Mutating a minibinder against a rosid methyltransferase domain-containing protein

The target was a methyltransferase domain-containing protein from rosids.

Target sequence: MKYEEEEEEDLRVPQHRKISVLIGKARIESKHEVLDIGCGWGTFAIEVVKQTGCKYTGITLSKEQLNFAELKVKDAGLQDRIRFLLCDYRELPDTIKYDRIISWQLLGDY

Starting minibinder, the first reference: QRLYSELPENGSGLGYYLVVNFDGRELRYPFPVSENADDDEVRRAATKYALRNFEAIIRQVKELVPEDEEFIVVVEVRPRRPASQ

Backbone model:
């Protein structure tokens, strides 16, 4: 008896191409500190830091995303450059500074 | 001192813009910062302005992008310059 598995295709443009274009257009450099509002599952942070060497802070309101992203960063050996916070951007202290703030706005997103 | 290319120039006297880049376009917002601010103070002031106004900025960007498209917003600080003409 033969079983077939159905694959779910990702119809989005591959994220690595979007990330490389973003890095070039935003001129993200190794000396920069970057804030990512709505950091998702952490893949974007890892790829940006691998390509640029910048310092990166990702924030999310999802504990599930935070836990996954932290594990992924640990597995990549990038804990000294990437951190994630379970945080609403409106609650960040007035004393912080960033060179770039990025946010990925998806369809119908508010 | 530091190399000019590593830090925003603060010698023009014209202040700074918060620049919001999206989809090959940009919006520019002047923001308050001391004339004597060093680079760290400029970055802090820009960050504070961006975060306090983030929802309004995203709303303005969404008015310029079709509703059913995804987009990436990049915010940076840029020194103001005299008109380039």

All structures were computed rather than measured, as was every verdict on whether a mutation strengthened, weakened or maintained binding.

Trial 1 made R44Y and T47I in the binder's helix, and the predicted binding outlook was strongly negative. Y44 gained a hydrogen bond to the backbone of target D94. Binder T47 had hydrogen-bonded to the backbone of target Y98, whereas I47 only rested against Y98 and I101. Isoleucine has no hydroxyl, which may have mattered, though neither mutation was tested alone.

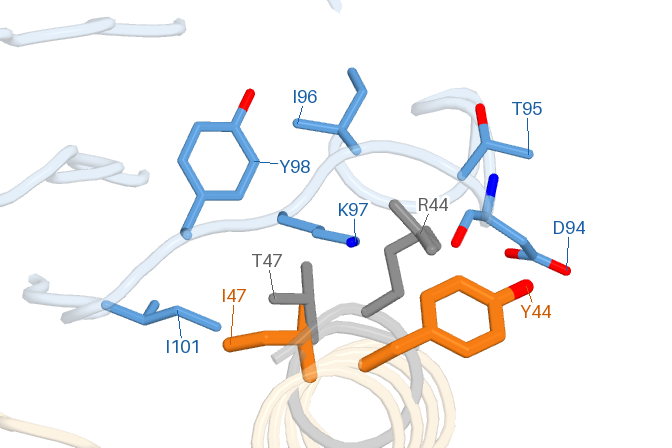
R44Y and T47I near target D94, T95, K97, Y98 and I101, with old side chains gray, new ones orange and target residues blue. These views use one predicted model apiece and draw its polar contacts as dashes; a bond that most other predictions lack is treated as absent in the text.

Trial 2 made E70M and V74D, with which recognition of the target was expected to deteriorate sharply. Binder loop residue 70 lost its salt bridge to target K18. On the binder's contacting strand, V74 had nestled against target L22, A26 and I102. D74 kept A26 and paired with target R100, and the pose shifted. A charge was probably ill suited to that nonpolar patch.

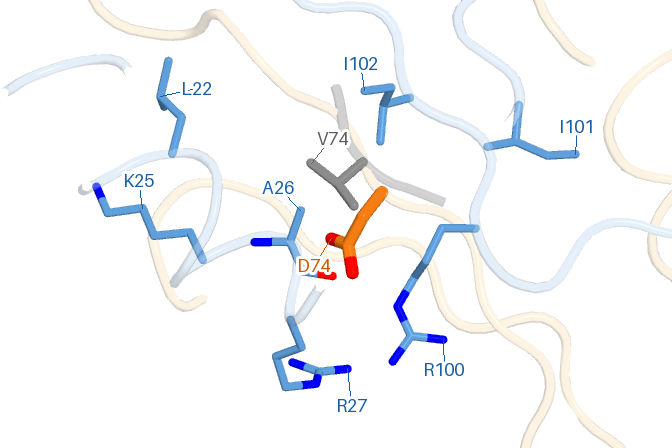
V74D among target L22, A26, R100 and I102.

In trial 3, T47W with I72Y was predicted to be highly detrimental to binding. W47 still hydrogen-bonded to the target's Y98 backbone but exchanged I96 for Y98, D99 and I101, while binder R52 lost its salt bridge to target D94. Strand residue Y72 kept target L22 and W104. The larger rings may have fitted poorly despite their contacts.

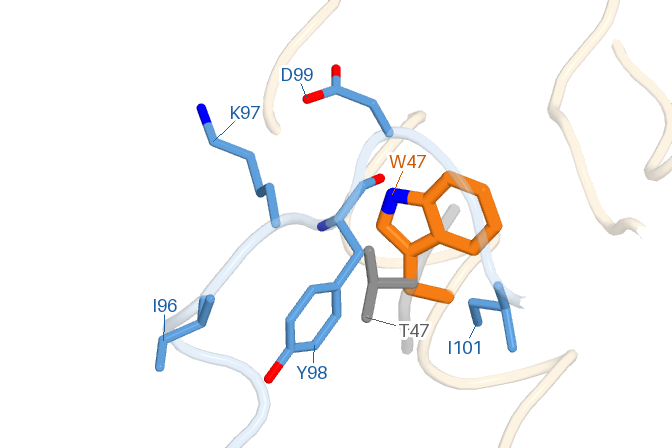
T47W beside target I96, K97, Y98, D99 and I101.

Trial 4 made E6D and R44K, and the computed outlook was neutral. Binder loop residue 6 had no lasting target contact in either form. K44 lay against target K97 rather than T95, a conservative exchange that seemed to matter little.

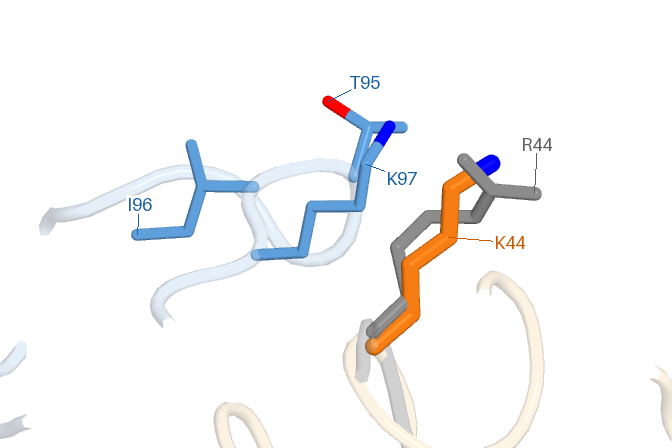
R44K beside target T95, I96 and K97.

With R44A and R59E in trial 5, recognition was expected to continue essentially unaltered. Binder helix residue 59 stayed clear of the target, and A44 touched target K97 in place of T95. Position 44 apparently needed neither length nor charge.

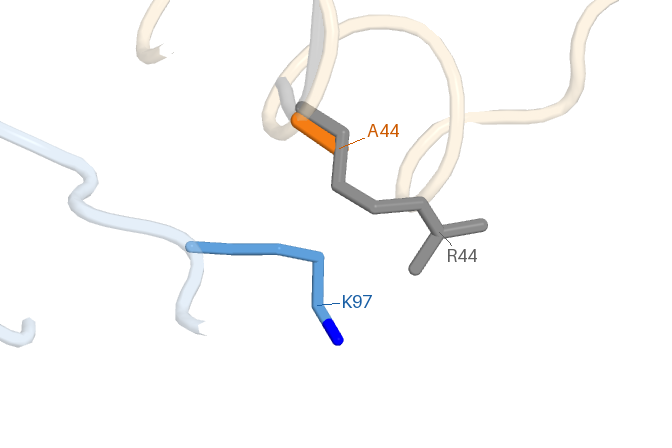
R44A near target K97, with the old binder superimposed on the new pose.

Trial 6 paired R44L with R59E and was predicted to be neutral for binding. L44 contacted target T95 and K97 without arginine's like charge, so relieving that repulsion brought no evident benefit. The salt bridge from binder R52 to target D94 disappeared, suggesting that it was dispensable.

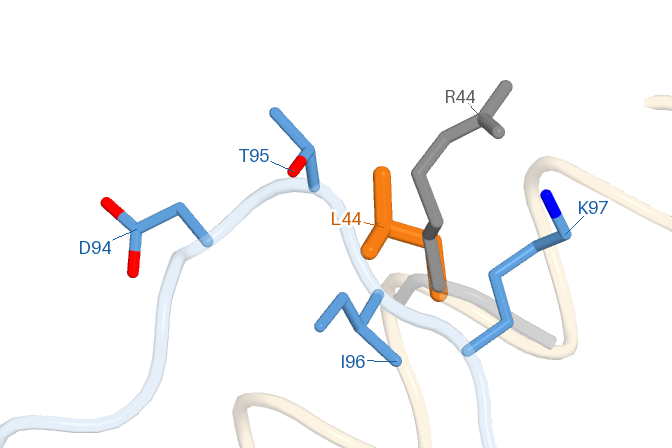
R44L beside target D94, T95, I96 and K97.

Trial 7 made L51F and F54L in the helix, and the modelled outlook was very unfavorable. Binder residue 51 extended its reach from target L92 to L35, Y89 and I101. Residue 54, which had covered target I37, Y89 and S103, retained only Y89. Moving the aromatic ring along the helix plausibly crowded one site and underfilled the other.

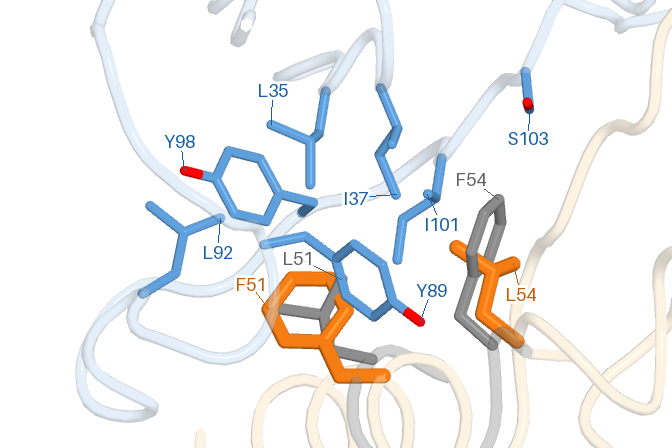
L51F and F54L among target L35, I37, Y89, L92, I101 and S103.

With E6D and K62R in trial 8, recognition was predicted to improve, and this design became the reference. Binder helix residue K62 had hydrogen-bonded to the backbone of target D109, while R62 only grazed target Q105 through G108. Binder V73 gained contact with target S103. D6 again made no steady contact, and its presence in neutral trial 4 hinted that K62R mattered more, but the contacts offered no clear explanation.

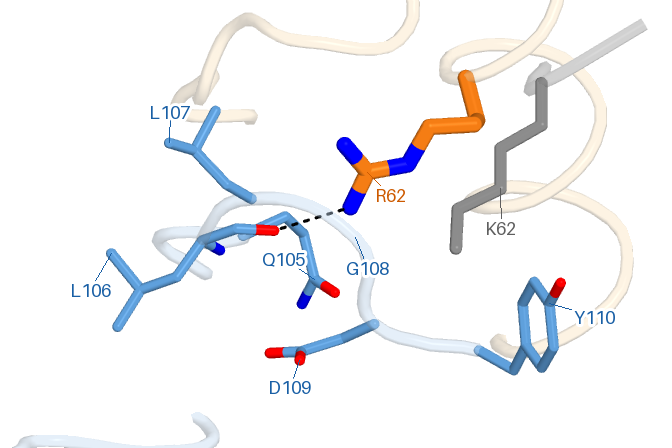
K62R beside the target stretch from Q105 to Y110.

In trial 9, E26D with R43Y was computed to be detrimental to binding. Binder residue 26 had no stable target contact before or after. In the helix, Y43 stayed against target K97 but lost arginine's salt bridge to D99. That loss may have contributed, although binder L51 also parted from target Y89.

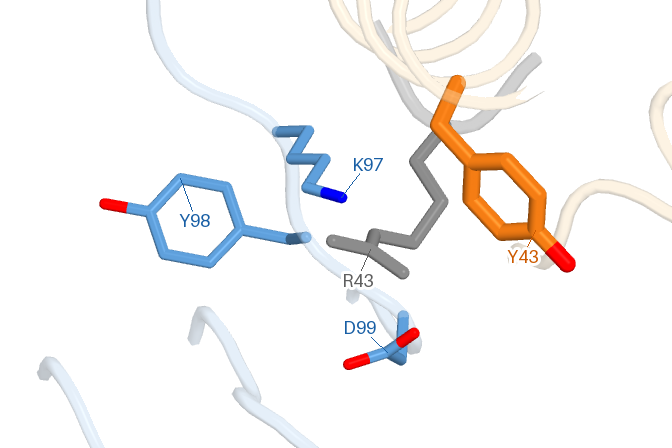
R43Y beside target K97, Y98 and D99.

Trial 10 made L51I and E70R, for which the predicted outlook was markedly negative. I51 kept target Y89 and L92 and added I96. Binder E70 had hydrogen-bonded to target W104 and leaned on W104 and L106, but R70 held only L106. Either the lost tryptophan contact or isoleucine's different branching could have been responsible.

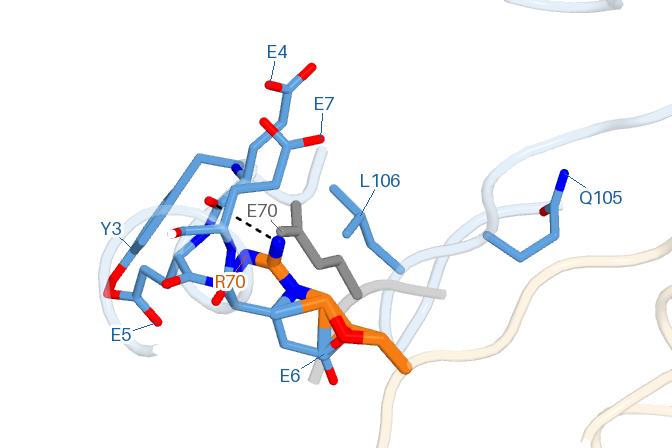
E70R with target Y3 through E7, Q105 and L106.

With P66L and V75S in trial 11, recognition was expected to deteriorate. L66, in a binder loop, merely brushed target L107. S75 preserved the backbone pairing with target I101 but replaced valine's packing with another hydrogen bond, and binder V74 lost target L22. A small polar side chain probably covered I101 less well.

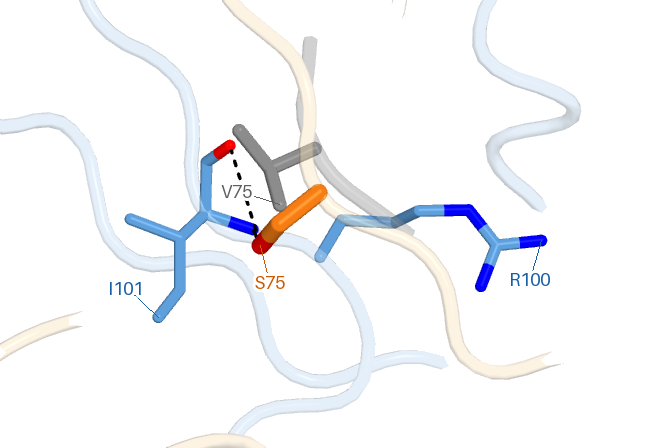
V75S beside target R100 and I101.

In trial 12, T47N with L51W was predicted to be severely detrimental. N47 kept the hydrogen bond to the target's Y98 backbone but left I96. W51 gave up target Y89 while reaching L35, I96 and Y98. Preserving that hydrogen bond was thus not enough, and close fit at these helix positions may have counted for more than added bulk.

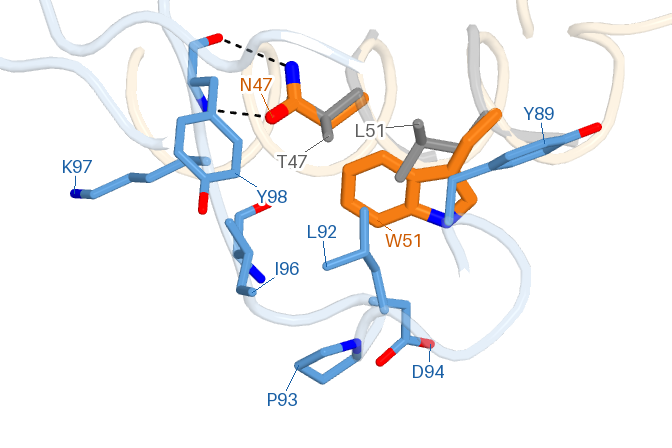
L51W and T47N near target Y89, L92, I96, K97 and Y98.

Trial 13 made G24Q and E76L, with a neutral computed outlook. Binder loop residue 24, previously just grazing target K25, hydrogen-bonded to it through the backbone. On the strand, L76 still lay against target R100 but lost glutamate's salt bridge. That charge pair appeared optional, unless the new bond compensated.

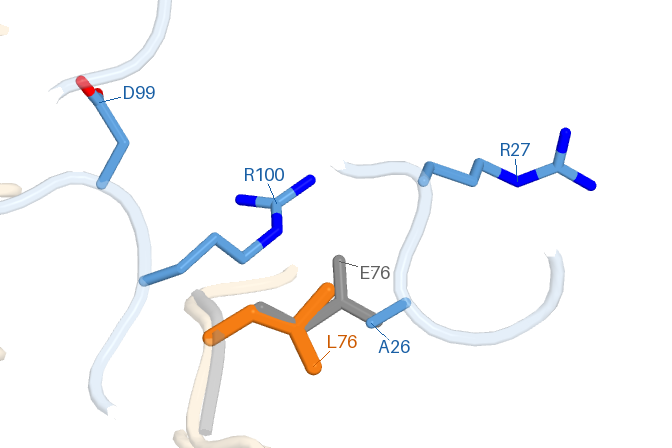
E76L near target A26, R27, D99 and R100.

With F31L and V75I in trial 14, recognition was expected to improve, and the design became the reference. Binder loop residue 31 had no persistent target contact either way. I75 kept both the backbone pairing and the packing with target I101. Its extra carbon may have filled the site better, consistent with the serine result, but F31L could also have contributed.

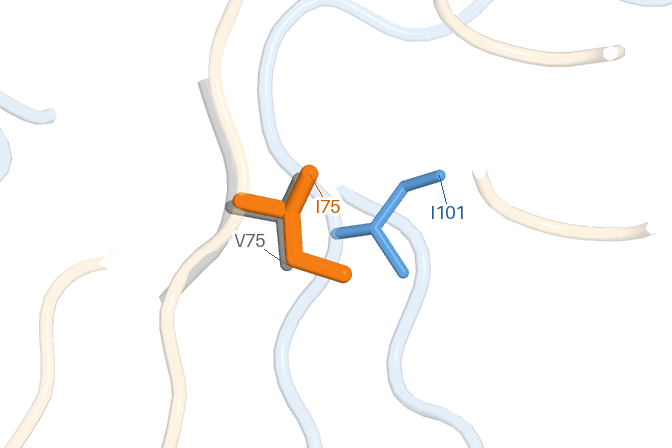
V75I against target I101.

In trial 15, E67Y with V73I was predicted to be neutral for binding. Binder loop residue 67 traded a faint contact with target L107 for one with Y110. I73, like valine, paired its backbone with target S103 and packed against it. Both branched side chains suit a strand, and the larger gave no apparent advantage here.

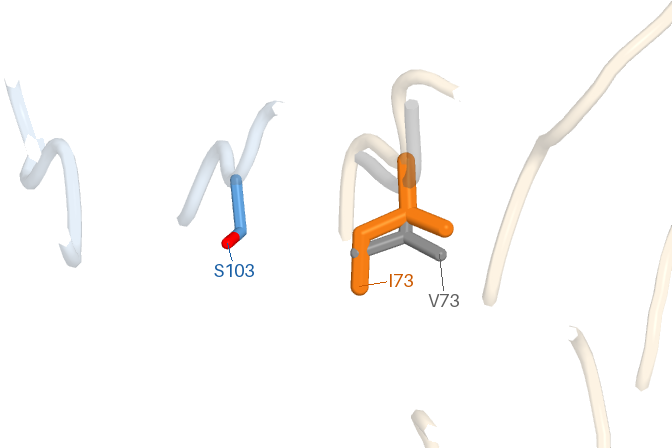
V73I against target S103.

Trial 16 made R43W and E70V, and the modelled outlook was again neutral. W43 lost the salt bridge to target D99 but contacted Y98 and hydrogen-bonded to its backbone. V70 lost the hydrogen bond to target W104 yet still rested on W104 and L106. Binder N21 and D23 also engaged target K25, and binder E26 paired with target R27. Neither original charge seemed essential when other contacts were available.

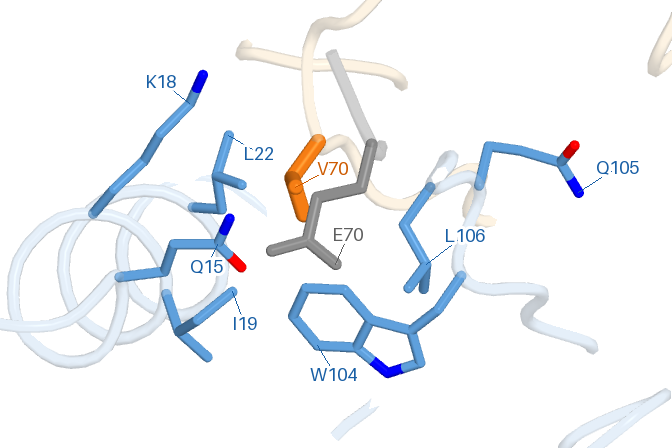
E70V near target Q15, K18, W104 and L106, with the old binder superimposed on the new pose.

With G24I and E67W in trial 17, recognition was predicted to improve, making this design the reference. The two binder loop positions still only skimmed target K25 and L107, respectively. Binder N21 gained a hydrogen bond to target K25, while binder R78 came near that like charge. The effect may have been indirect, as these contacts did not explain it.

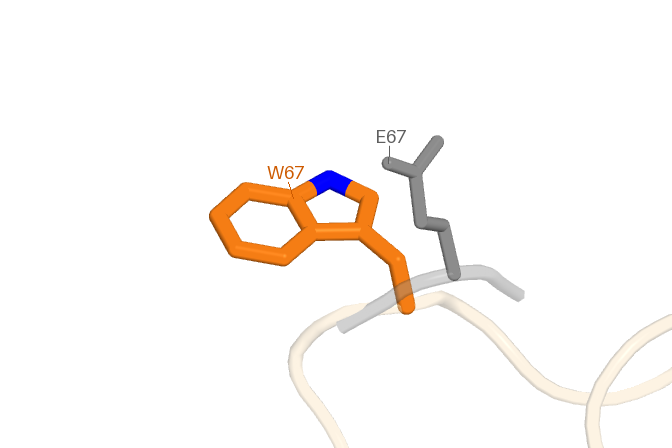
E67W, with no target residue near enough to be drawn.

In trial 18, E76H with R78E was computed to be strongly detrimental. H76 lost the salt bridge to target R100 and exchanged A26 for R27. E78 paired with R100, removing arginine's repulsion with target K25 and R27. However, binder N21 and E26 both lost their polar links to target K25, so this rearrangement perhaps cost more than the new charge pair returned.

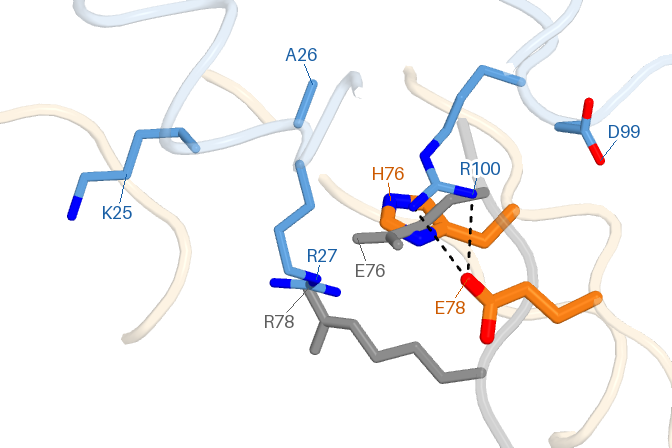
E76H and R78E near target K25, A26, R27, D99 and R100.

Trial 19 made R44Y and E76R, and the predicted outlook was negative. Y44 kept target K97 but lost T95. R76 still touched target A26 and R100 without the salt bridge, and the polar links from binder N21 and E26 to target K25 again vanished. Since leucine had been tolerated at 76, a positive charge beside R100 was a likelier problem than the missing bridge. Tyrosine at 44, also present in trial 1, remained suspect too.

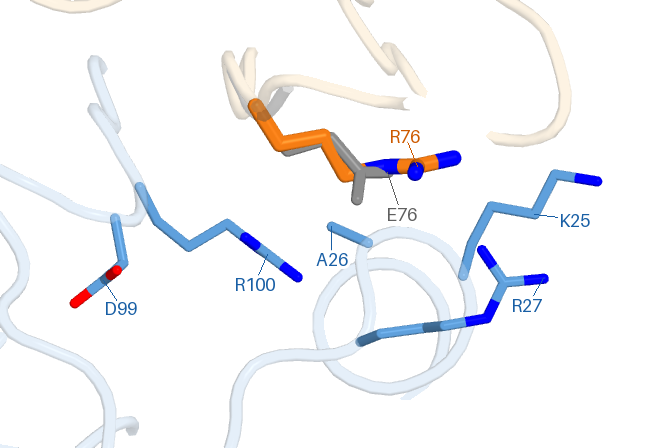
E76R near target K25, A26, R27, D99 and R100.

The best design overall came from trial 17 and carried E6D, G24I, F31L, K62R, E67W and V75I. It was predicted to bind far better than the start, with a confidently modelled interface.

Final sequence: QRLYSDLPENGSGLGYYLVVNFDIRELRYPLPVSENADDDEVRRAATKYALRNFEAIIRQVRELVPWDEEFIVVIEVRPRRPASQ

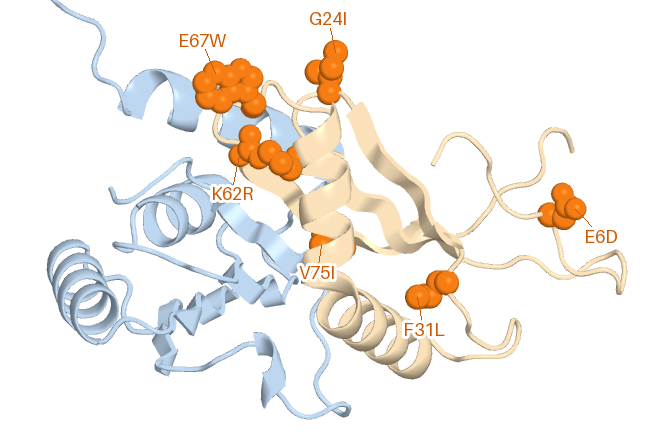
The final complex, with the target pale blue, the binder pale orange and side chains that differ from the start as orange spheres.

The predictions favored a binder strand whose residues 71, 73 and 75 paired through the backbone with target Q105, S103 and I101. Its side chains were best kept nonpolar: I72 against target L22, F44 and W104, V74 against L22, A26 and I102, valine or isoleucine at 73, and isoleucine at 75. On the binder's helix they favored small, polar T47 at the target's Y98 backbone, L51 against target Y89, L92 and I96, and aromatic F54 over target I37, Y89 and S103.

At the edges, the favored design kept binder R43 near target D99, E76 near target R100, and N21 and E26 on target K25. Binder position 70 accepted glutamate or valine, both touching target W104 and L106, and position 44 tolerated several residues. R62, I24 and W67 accompanied predicted gains without a clear direct role.

Every mutation came paired with another, so individual blame remained uncertain. With that caveat, the predictions argued against replacing binder T47, L51 or F54, and against tyrosine at 43, 44 or 72, aspartate at 74, serine at 75, methionine or arginine at 70, and histidine or arginine at 76.